The target is a bacterial ParE-like toxin domain-containing protein.

Target sequence: MKHKTASSFWTCYQRLPLEIRNLADKNFKLLKTDPSYPSLQFKKVGKVWSVRVGSHYRAVATPIEGGFLWIWIGTHAQYDKLL

Starting nanobody sequence: EVQLVESGGGVVQPGGSLRLSCAASGFTSDLSIYYWYRQAAGIERELIAYIDDGDPPYYVDSVKGRFTISRDNSENTMYLQMNSLRAEDTGLYYCARTEFPLGNDGEFYWGEEHWGQGTLVTVSS

Predicted starting complex, target first:
């Protein structure tokens, strides 16, 4: 399963607190080995896919051939407002 | 009002070339991703390429080496240069854009995906 990361994701990521960046890195590793792990909440929401990063953050991906393109990371408030 | 308008489609012989354009208007964010999708008759729409602001473009294997995606941010336009066209490239080509507006709180928000109407490419002798 392919995971690619857009420039837009990195722009959002670099604005995150260090603790959240570390947690995102950990969750990405876990996602690669066990995408169904319950704390990830990796699921399709409309046309995109979402994964949980800690109690307050989520990352969003769009499907691509054989995998996912990660396009955004931010708070639940920013996520819920858009969805 | 946001809008994506594709152009440049047409009829071309096998081995020929076309250049598609996707003109964007009404968008307020500089942070965005552009995509090209295509749809052959009876098949679901497939992503074929994308380009963001920083990374090298992505291509699916079936078009890699033949198609080149590029963007001109000063004109708010994305392009798809298609070379060595084959019959299987025939289809309706759509551009799409996802943007990430900067809010008043200084945070980037995930915006809606926007789509054009499509431009038809026919590769036929």
């Amino acid at each position: 399963m392919k995971h690619k990361t857009a420039s837009s994701f990195w722009t959002c990521y670099q604005r995150l607190p260090l603790e959240i960046r570390n947690l995102a890195d950990k969750n990405f590793k876990l996602l690669k080995t066990d995408p169904s792990y319950p704390s990830l909440q990796f699921k399709k929401v409309g046309k995109v896919w979402s994964v949980r990063v800690g109690s307050h953050y989520r990352a969003v991906a769009t499907p691509i051939e054989g995998g996912f393109l990660w396009i955004w990371i931010g708070t639940h408030a920013q996520y819920d407002k858009l969805l | 009002e946001v809008q994506l308008v594709e152009s440049g489609g047409g009829v071309v012989q096998p081995g020929g070339s076309l250049r598609l354009s996707c003109a964007a208007s009404g968008f307020t964010s500089d942070l965005s991703i552009y995509y090209w999708y295509r749809q052959a008759a009876g098949i679901e729409r497939e992503l074929i390429a994308y380009i963001d602001d920083g990374d090298p473009p992505y291509y699916v294997d079936s078009v890699k080496g033949r198609f080149t995606i590029s963007r001109d941010n000063s004109e708010n336009t994305m392009y798809l240069q298609m070379n060595s066209l084959r019959a299987e490239d025939t289809g309706l080509y759509y551009c799409a854009r996802t943007e990430f507006p900067l809010g008043n709180d200084g945070e980037f928000y995930w915006g809606e995906e926007h789509w054009g109407q499509g431009t038809l490419v026919t590769v036929s002798s």

All structures and outcomes here are computed predictions, and none has been tested in the lab.

What happens when the binder's aspartate 52 goes to phenylalanine and glycine 54 to leucine? In CDR2, Asp52 hydrogen-bonds to the backbone of target Ser7, which Gly54 only grazes. The mutant is predicted to weaken binding greatly, and it has no reliable bound position. The lost hydrogen bond or the added bulk could be responsible.

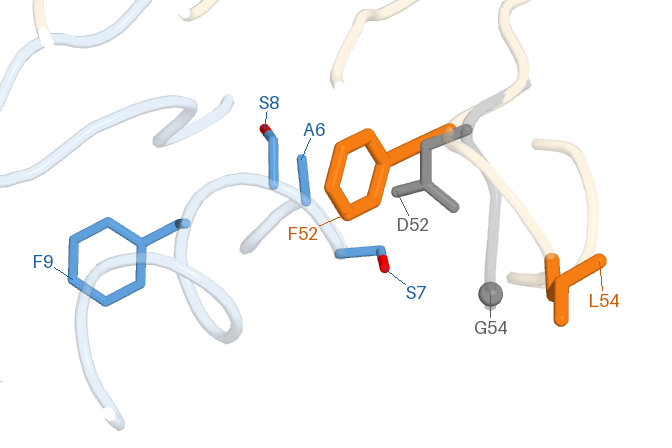
Aspartate 52 to phenylalanine and glycine 54 to leucine, overlaid on the earlier pose near target Ala6, Ser7 and Ser8, with old side chains gray, new ones orange and target residues blue. Each close-up shows one of several predicted models, with close polar atoms joined by dashes; some don't hold up in repeat predictions, and the text doesn't count them.

What about glycine 111 to alanine with glutamate 113 to threonine, in CDR3? Gly111 brushes target Leu82, while Glu113 lightly touches target Lys47 and Val48. The pair is expected to hurt badly, leaving the binder's placement uncertain. Such faint contacts don't explain the loss, though the loop may need glycine's flexibility.

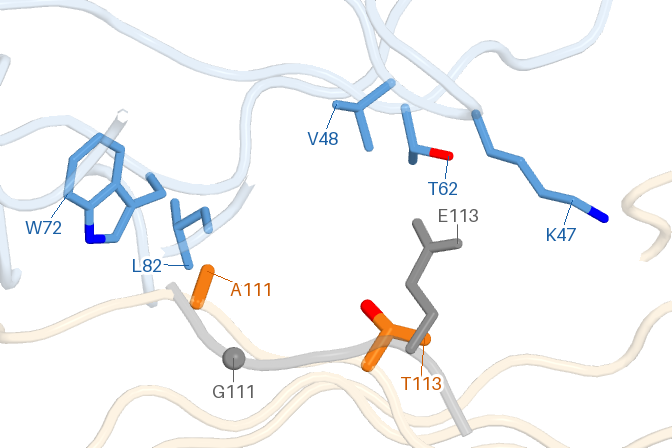
Glycine 111 to alanine and glutamate 113 to threonine, near target Lys47, Val48 and Leu82.

How does isoleucine 33 to serine fare? This CDR1 residue rests against target Ala6 and Ile71. The mutation is predicted to be deleterious, and no dependable pose emerges. A small, polar serine probably covers this nonpolar patch poorly.

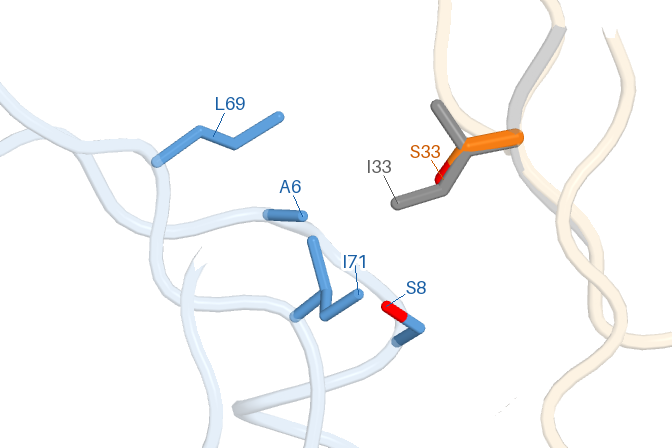
Isoleucine 33 to serine, overlaid on the earlier pose beside target Ala6, Ser8 and Ile71.

What does tyrosine 109 to lysine do? The CDR3 tyrosine lies against target Gln78 and Lys81. The change is predicted to weaken binding, with no trustworthy arrangement of the complex. Putting a positive charge near the target's own lysine is a plausible cause.

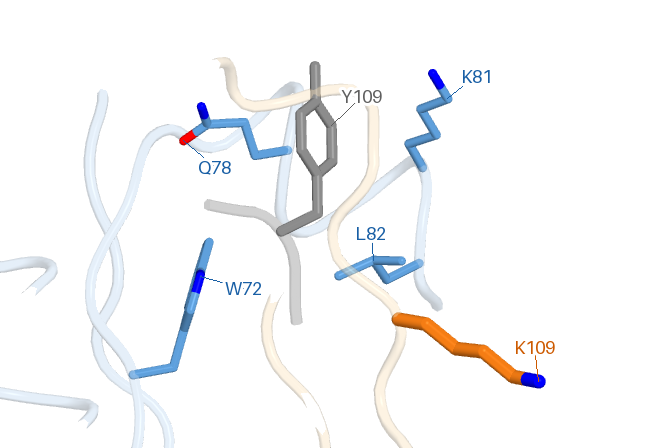
Tyrosine 109 to lysine, overlaid on the earlier pose beside target Gln78 and Lys81.

And glycine 106 to tryptophan? The backbone of this CDR3 glycine hydrogen-bonds to target Arg15. The mutant is predicted to be strongly deleterious, so the starting design remains the running best. Its new contacts are uncertain, but the large ring may crowd the interface or disturb the backbone shape that supports the bond.

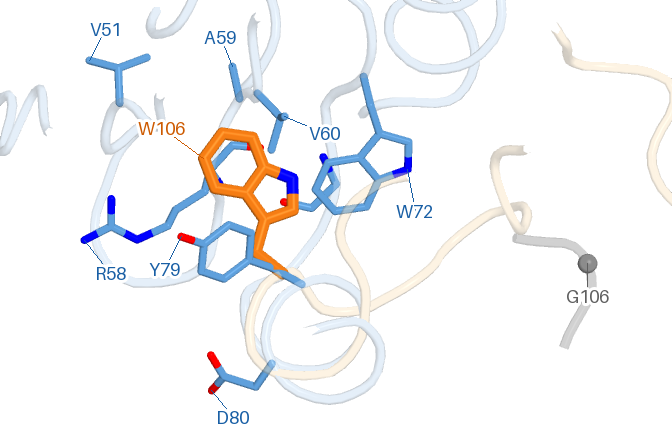
Glycine 106 to tryptophan, overlaid on the earlier pose among target Arg58, Val60, Trp72 and Tyr79.

What comes of glutamate 107 to threonine together with tryptophan 110 to leucine? In CDR3, Glu107 leans on target Gln78, and Trp110 meets a hydrophobic cluster of target Val48, Val60, Trp72 and Leu82. This mutant is predicted to strengthen binding greatly and becomes the running best.

Thr107 now hydrogen-bonds to Gln78, Leu110 touches all of the cluster except Val48, and the binder's Ile33 gains contact with target Ser8. Leucine may fit the cluster more comfortably, and the new bond may contribute, but neither mutation is tested alone.

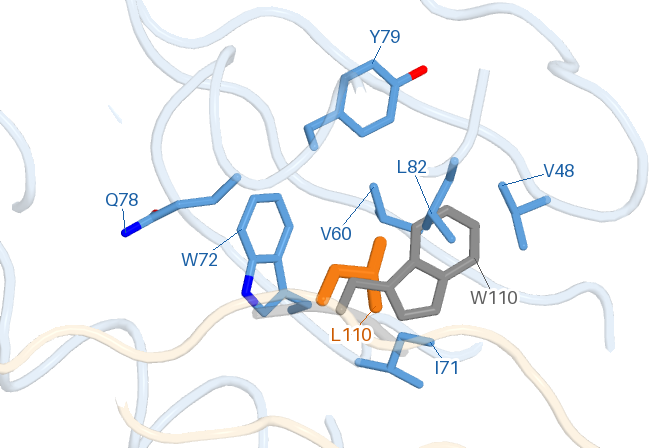
Tryptophan 110 to leucine, among target Val48, Val60, Trp72 and Leu82.

How about isoleucine 33 to valine plus glycine 111 to leucine? Ile33 sits against target Ser8 and Ile71, and Gly111 just reaches target Leu82. The combination is expected to hurt a great deal, and the binder cannot be placed with confidence. Both mutants that replace Gly111 do poorly, hinting that the loop needs glycine there, although each carries a second mutation.

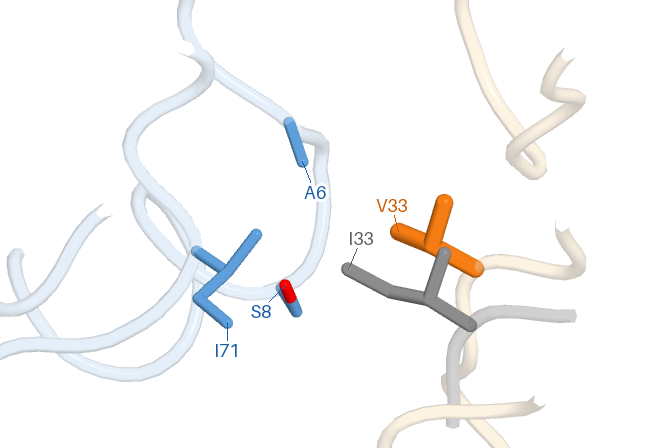
Isoleucine 33 to valine, beside target Ala6, Ser8 and Ile71.

What if leucine 102 goes to isoleucine and phenylalanine 108 to leucine, both in CDR3? Leu102 skims target Arg15. Phe108 nestles against Thr11, Cys12 and Arg15 on a target helix, and its backbone hydrogen-bonds to target Trp72. The pair is predicted to weaken binding sharply and gives no reliable pose. Losing the well-connected ring is the likelier cause, but this mutant cannot separate the two.

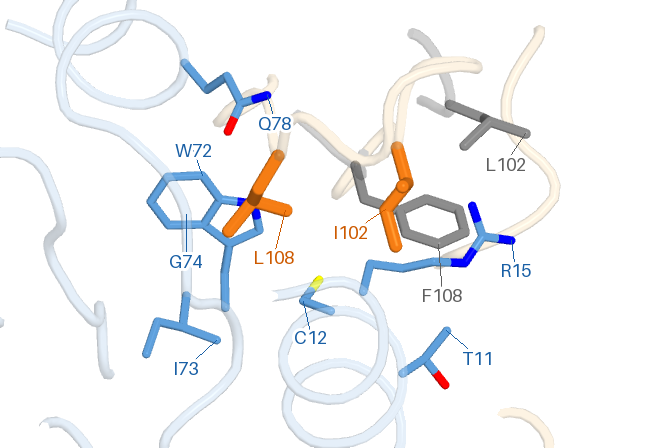
Phenylalanine 108 to leucine and leucine 102 to isoleucine, overlaid on the earlier pose near target Thr11, Cys12, Arg15 and Trp72.

What is the effect of tyrosine 50 to isoleucine? This CDR2 residue contacts Leu69 on a target strand. The mutation is predicted to be beneficial and joins the running best.

Ile50 still touches Leu69, but the contacts around it rearrange. The binder's Tyr58 leaves target Lys4 to rest on target Ile64 and hydrogen-bond to the backbone of target Glu65. The backbone of binder Asp61 also bonds to Glu65. Meanwhile, binder Leu47 loses Ile64, and binder Asp52 loses its bond to target Ser7. A smaller hydrophobic side chain may let this edge of the nanobody settle against the target's loop.

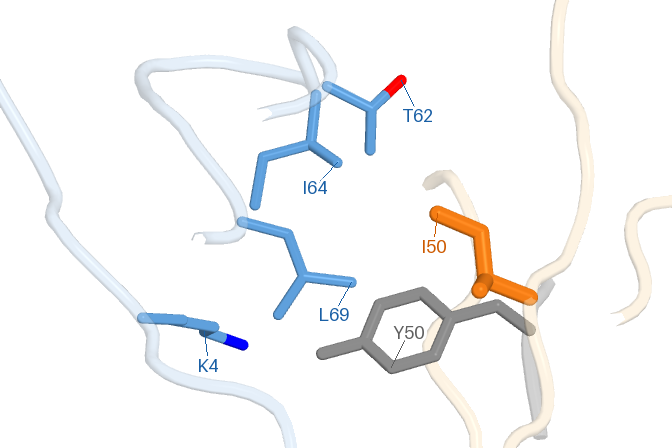
Tyrosine 50 to isoleucine, near target Lys4, Ile64 and Leu69.

Where do tyrosine 58 to leucine and leucine 110 to tyrosine lead? Tyr58, in CDR2, holds target Ile64 and Glu65, while Leu110 contacts target Val60, Trp72 and Leu82. The mutant is expected to hurt binding. Leu58 touches target Lys4 and Leu69 instead, Tyr110 keeps its partners and adds target Ile71, and binder Asp61 presses against Glu65. The lost Tyr58 hydrogen bond or renewed aromatic bulk at 110 may outweigh those additions.

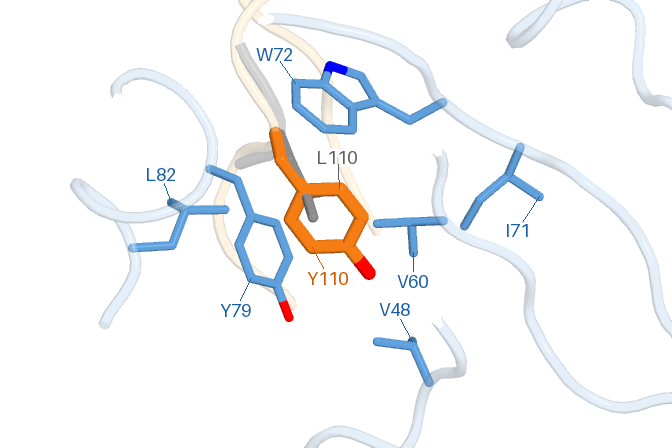
Leucine 110 to tyrosine, among target Val60, Ile71, Trp72 and Leu82.

What follows from proline 56 to isoleucine with tyrosine 109 to valine? Pro56, in CDR2, has no consistent target contact, and Tyr109 lies against target Gln78. This pair is predicted to strengthen binding, and both mutations enter the running best.

Ile56 grazes target Ser7, and Val109 keeps the Gln78 contact. Binder Asp52 now meets target Ala6 and binder Asp105 hydrogen-bonds to target Thr75, while binder Thr107 gives up its bond to Gln78. The benefit may come from both loops settling differently, though neither mutation can be credited individually.

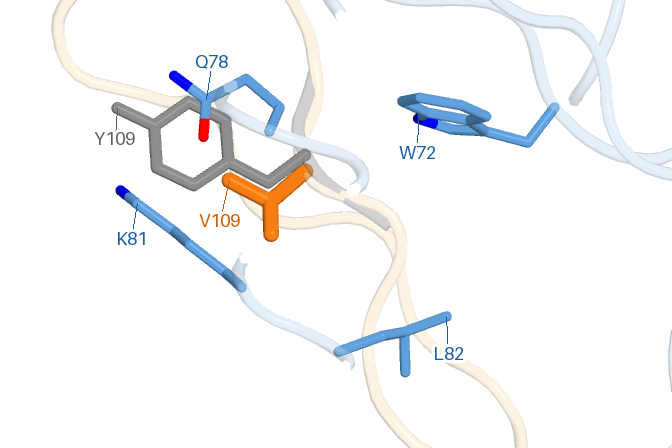
Tyrosine 109 to valine, near target Gln78, Lys81 and Leu82.

How does the binder respond to threonine 107 to proline and valine 109 to arginine? These residues touch target Thr75 and Gln78, respectively. The mutant is predicted to be highly deleterious.

The pose shifts, and neither new residue keeps a steady contact. The binder's Asp105 and Gly106 lose their bonds to target Thr75 and Arg15, and its Phe108 moves from target Thr11 onto Trp72. Binder Asp52 gains a bond to target Ser7, and binder Leu102 meets Thr11. Proline may distort the loop, while arginine, like lysine earlier, may be unwelcome near target Lys81.

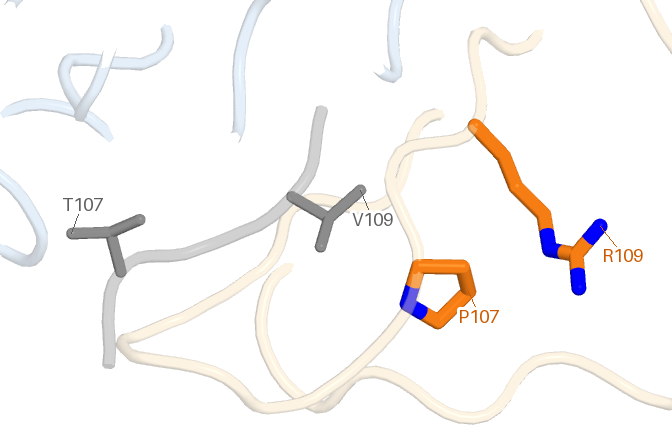
Threonine 107 to proline and valine 109 to arginine, with the old binder overlaid on the new pose and no target residue near enough to draw.

What does phenylalanine 108 to leucine do by itself? Phe108 still lies against target Thr11, Cys12 and Arg15, with its backbone bonded to target Trp72. The single mutation is predicted to weaken binding greatly and leaves the pose unresolved. Since leucine is also hydrophobic, the ring's size and flat shape are probably what matter.

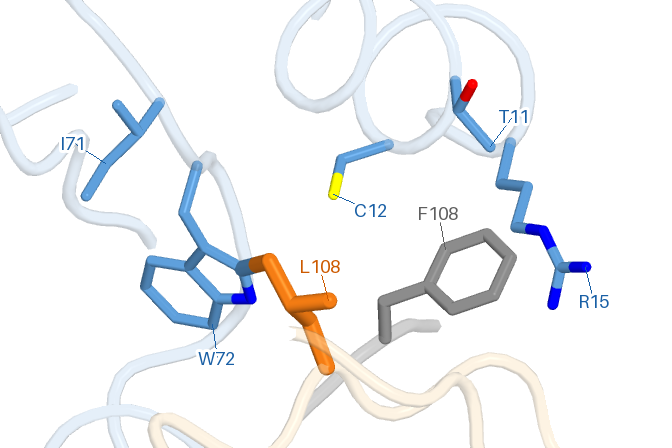
Phenylalanine 108 to leucine, beside target Thr11, Cys12, Arg15 and Trp72.

What if phenylalanine 108 to leucine comes with leucine 110 to isoleucine? Phe108 covers the target helix, and Leu110 meets target Val60, Trp72 and Leu82. This mutant is expected to hurt severely, again without a dependable pose. Removing the ring could account for that alone, so it says little about isoleucine at 110.

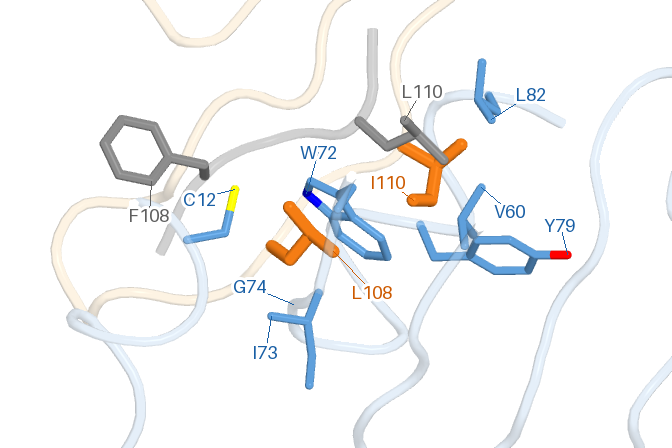
Phenylalanine 108 to leucine and leucine 110 to isoleucine, overlaid on the earlier pose near target Cys12, Val60, Trp72 and Leu82.

How does threonine 98 to phenylalanine turn out? This CDR3 threonine makes no lasting contact with the target. The mutation is predicted to be roughly neutral and is not carried forward.

Phe98 reaches target Val48 and Ile71, and binder Tyr35 touches and hydrogen-bonds to target Thr62. However, binder Ile33 loses target Ser8, and binder Arg45 comes close to the similarly charged target Lys47. The gains and costs may cancel.

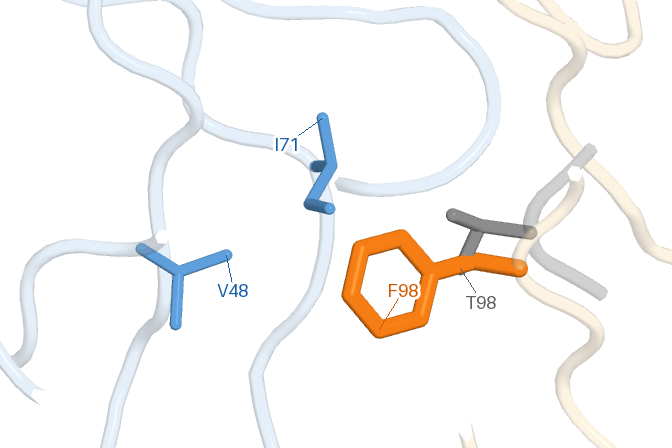
Threonine 98 to phenylalanine, beside target Val48 and Ile71.

What about tyrosine 58 to aspartate? Tyr58 rests on target Ile64 and bonds to the backbone of target Glu65. The mutation is predicted to be deleterious. Asp58 forms a salt bridge with target Lys4, and binder Asp52 bonds to target Ser7, but the tyrosine's loop contacts are gone. The charge pair seems a poor substitute for a residue that offers both a ring and a hydroxyl.

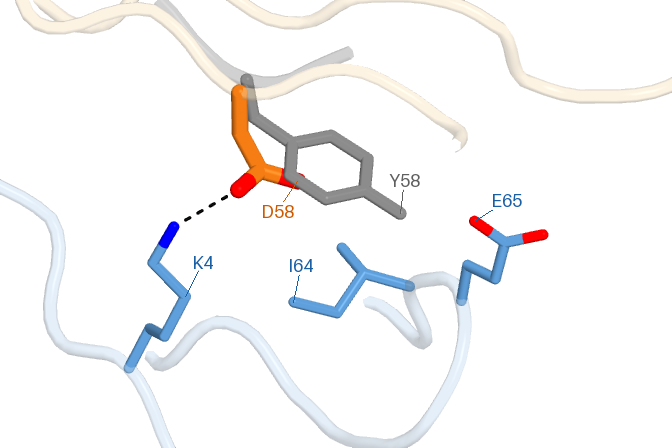
Tyrosine 58 to aspartate, near target Lys4, Ile64 and Glu65.

The best design overall carries tyrosine 50 to isoleucine, proline 56 to isoleucine, glutamate 107 to threonine, tyrosine 109 to valine and tryptophan 110 to leucine. It is predicted to bind far better than the starting nanobody, and its interface is modelled with confidence.

Final sequence: EVQLVESGGGVVQPGGSLRLSCAASGFTSDLSIYYWYRQAAGIERELIAIIDDGDIPYYVDSVKGRFTISRDNSENTMYLQMNSLRAEDTGLYYCARTEFPLGNDGTFVLGEEHWGQGTLVTVSS

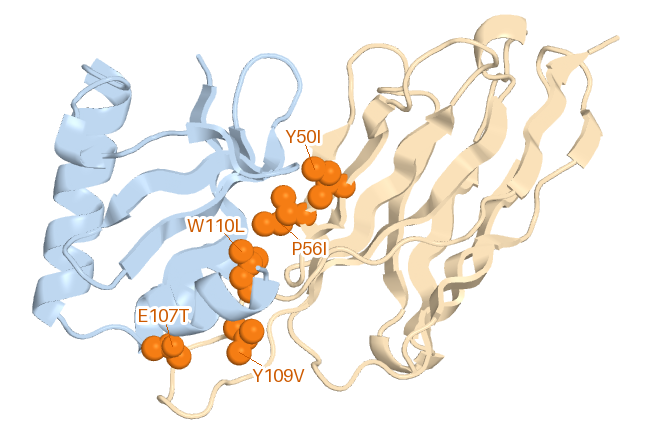
The whole final complex, with the target pale blue, the binder pale orange and side chains that differ from the start shown as orange spheres.

For this target, the predictions favor a hydrophobic core built mostly from CDR3. The clearest preference is for the binder's aromatic Phe108 against target Thr11, Cys12 and Arg15. Binder Phe100, which is never varied, covers target Ser8, Ile71 and Trp72, with a hydrophobic Ile33 from CDR1 sharing that patch. At binder position 110, leucine appears to suit target Val60, Trp72 and Leu82 better than a large aromatic. Compact, uncharged Thr107 and Val109 appear to suit target Thr75 and Gln78. Support for those three choices comes from paired mutations.

Around that core, the predictions favor isoleucine at binder position 50 against target Leu69, and tyrosine at 58 against target Ile64 and Glu65. The final model also has hydrogen bonds from binder Asp52 to target Ser7 (a bond that comes and goes between models), from binder Asp105 to target Thr75 and Gln78, and from binder Gly106 to target Arg15.

In the binder, the predictions argue against a small polar residue at 33, bulk at 106, positive charge at 109 and losing the rings at 58 or 108. More tentatively, they favor leaving Gly111 alone. An extra contact or salt bridge is not enough by itself to improve predicted binding.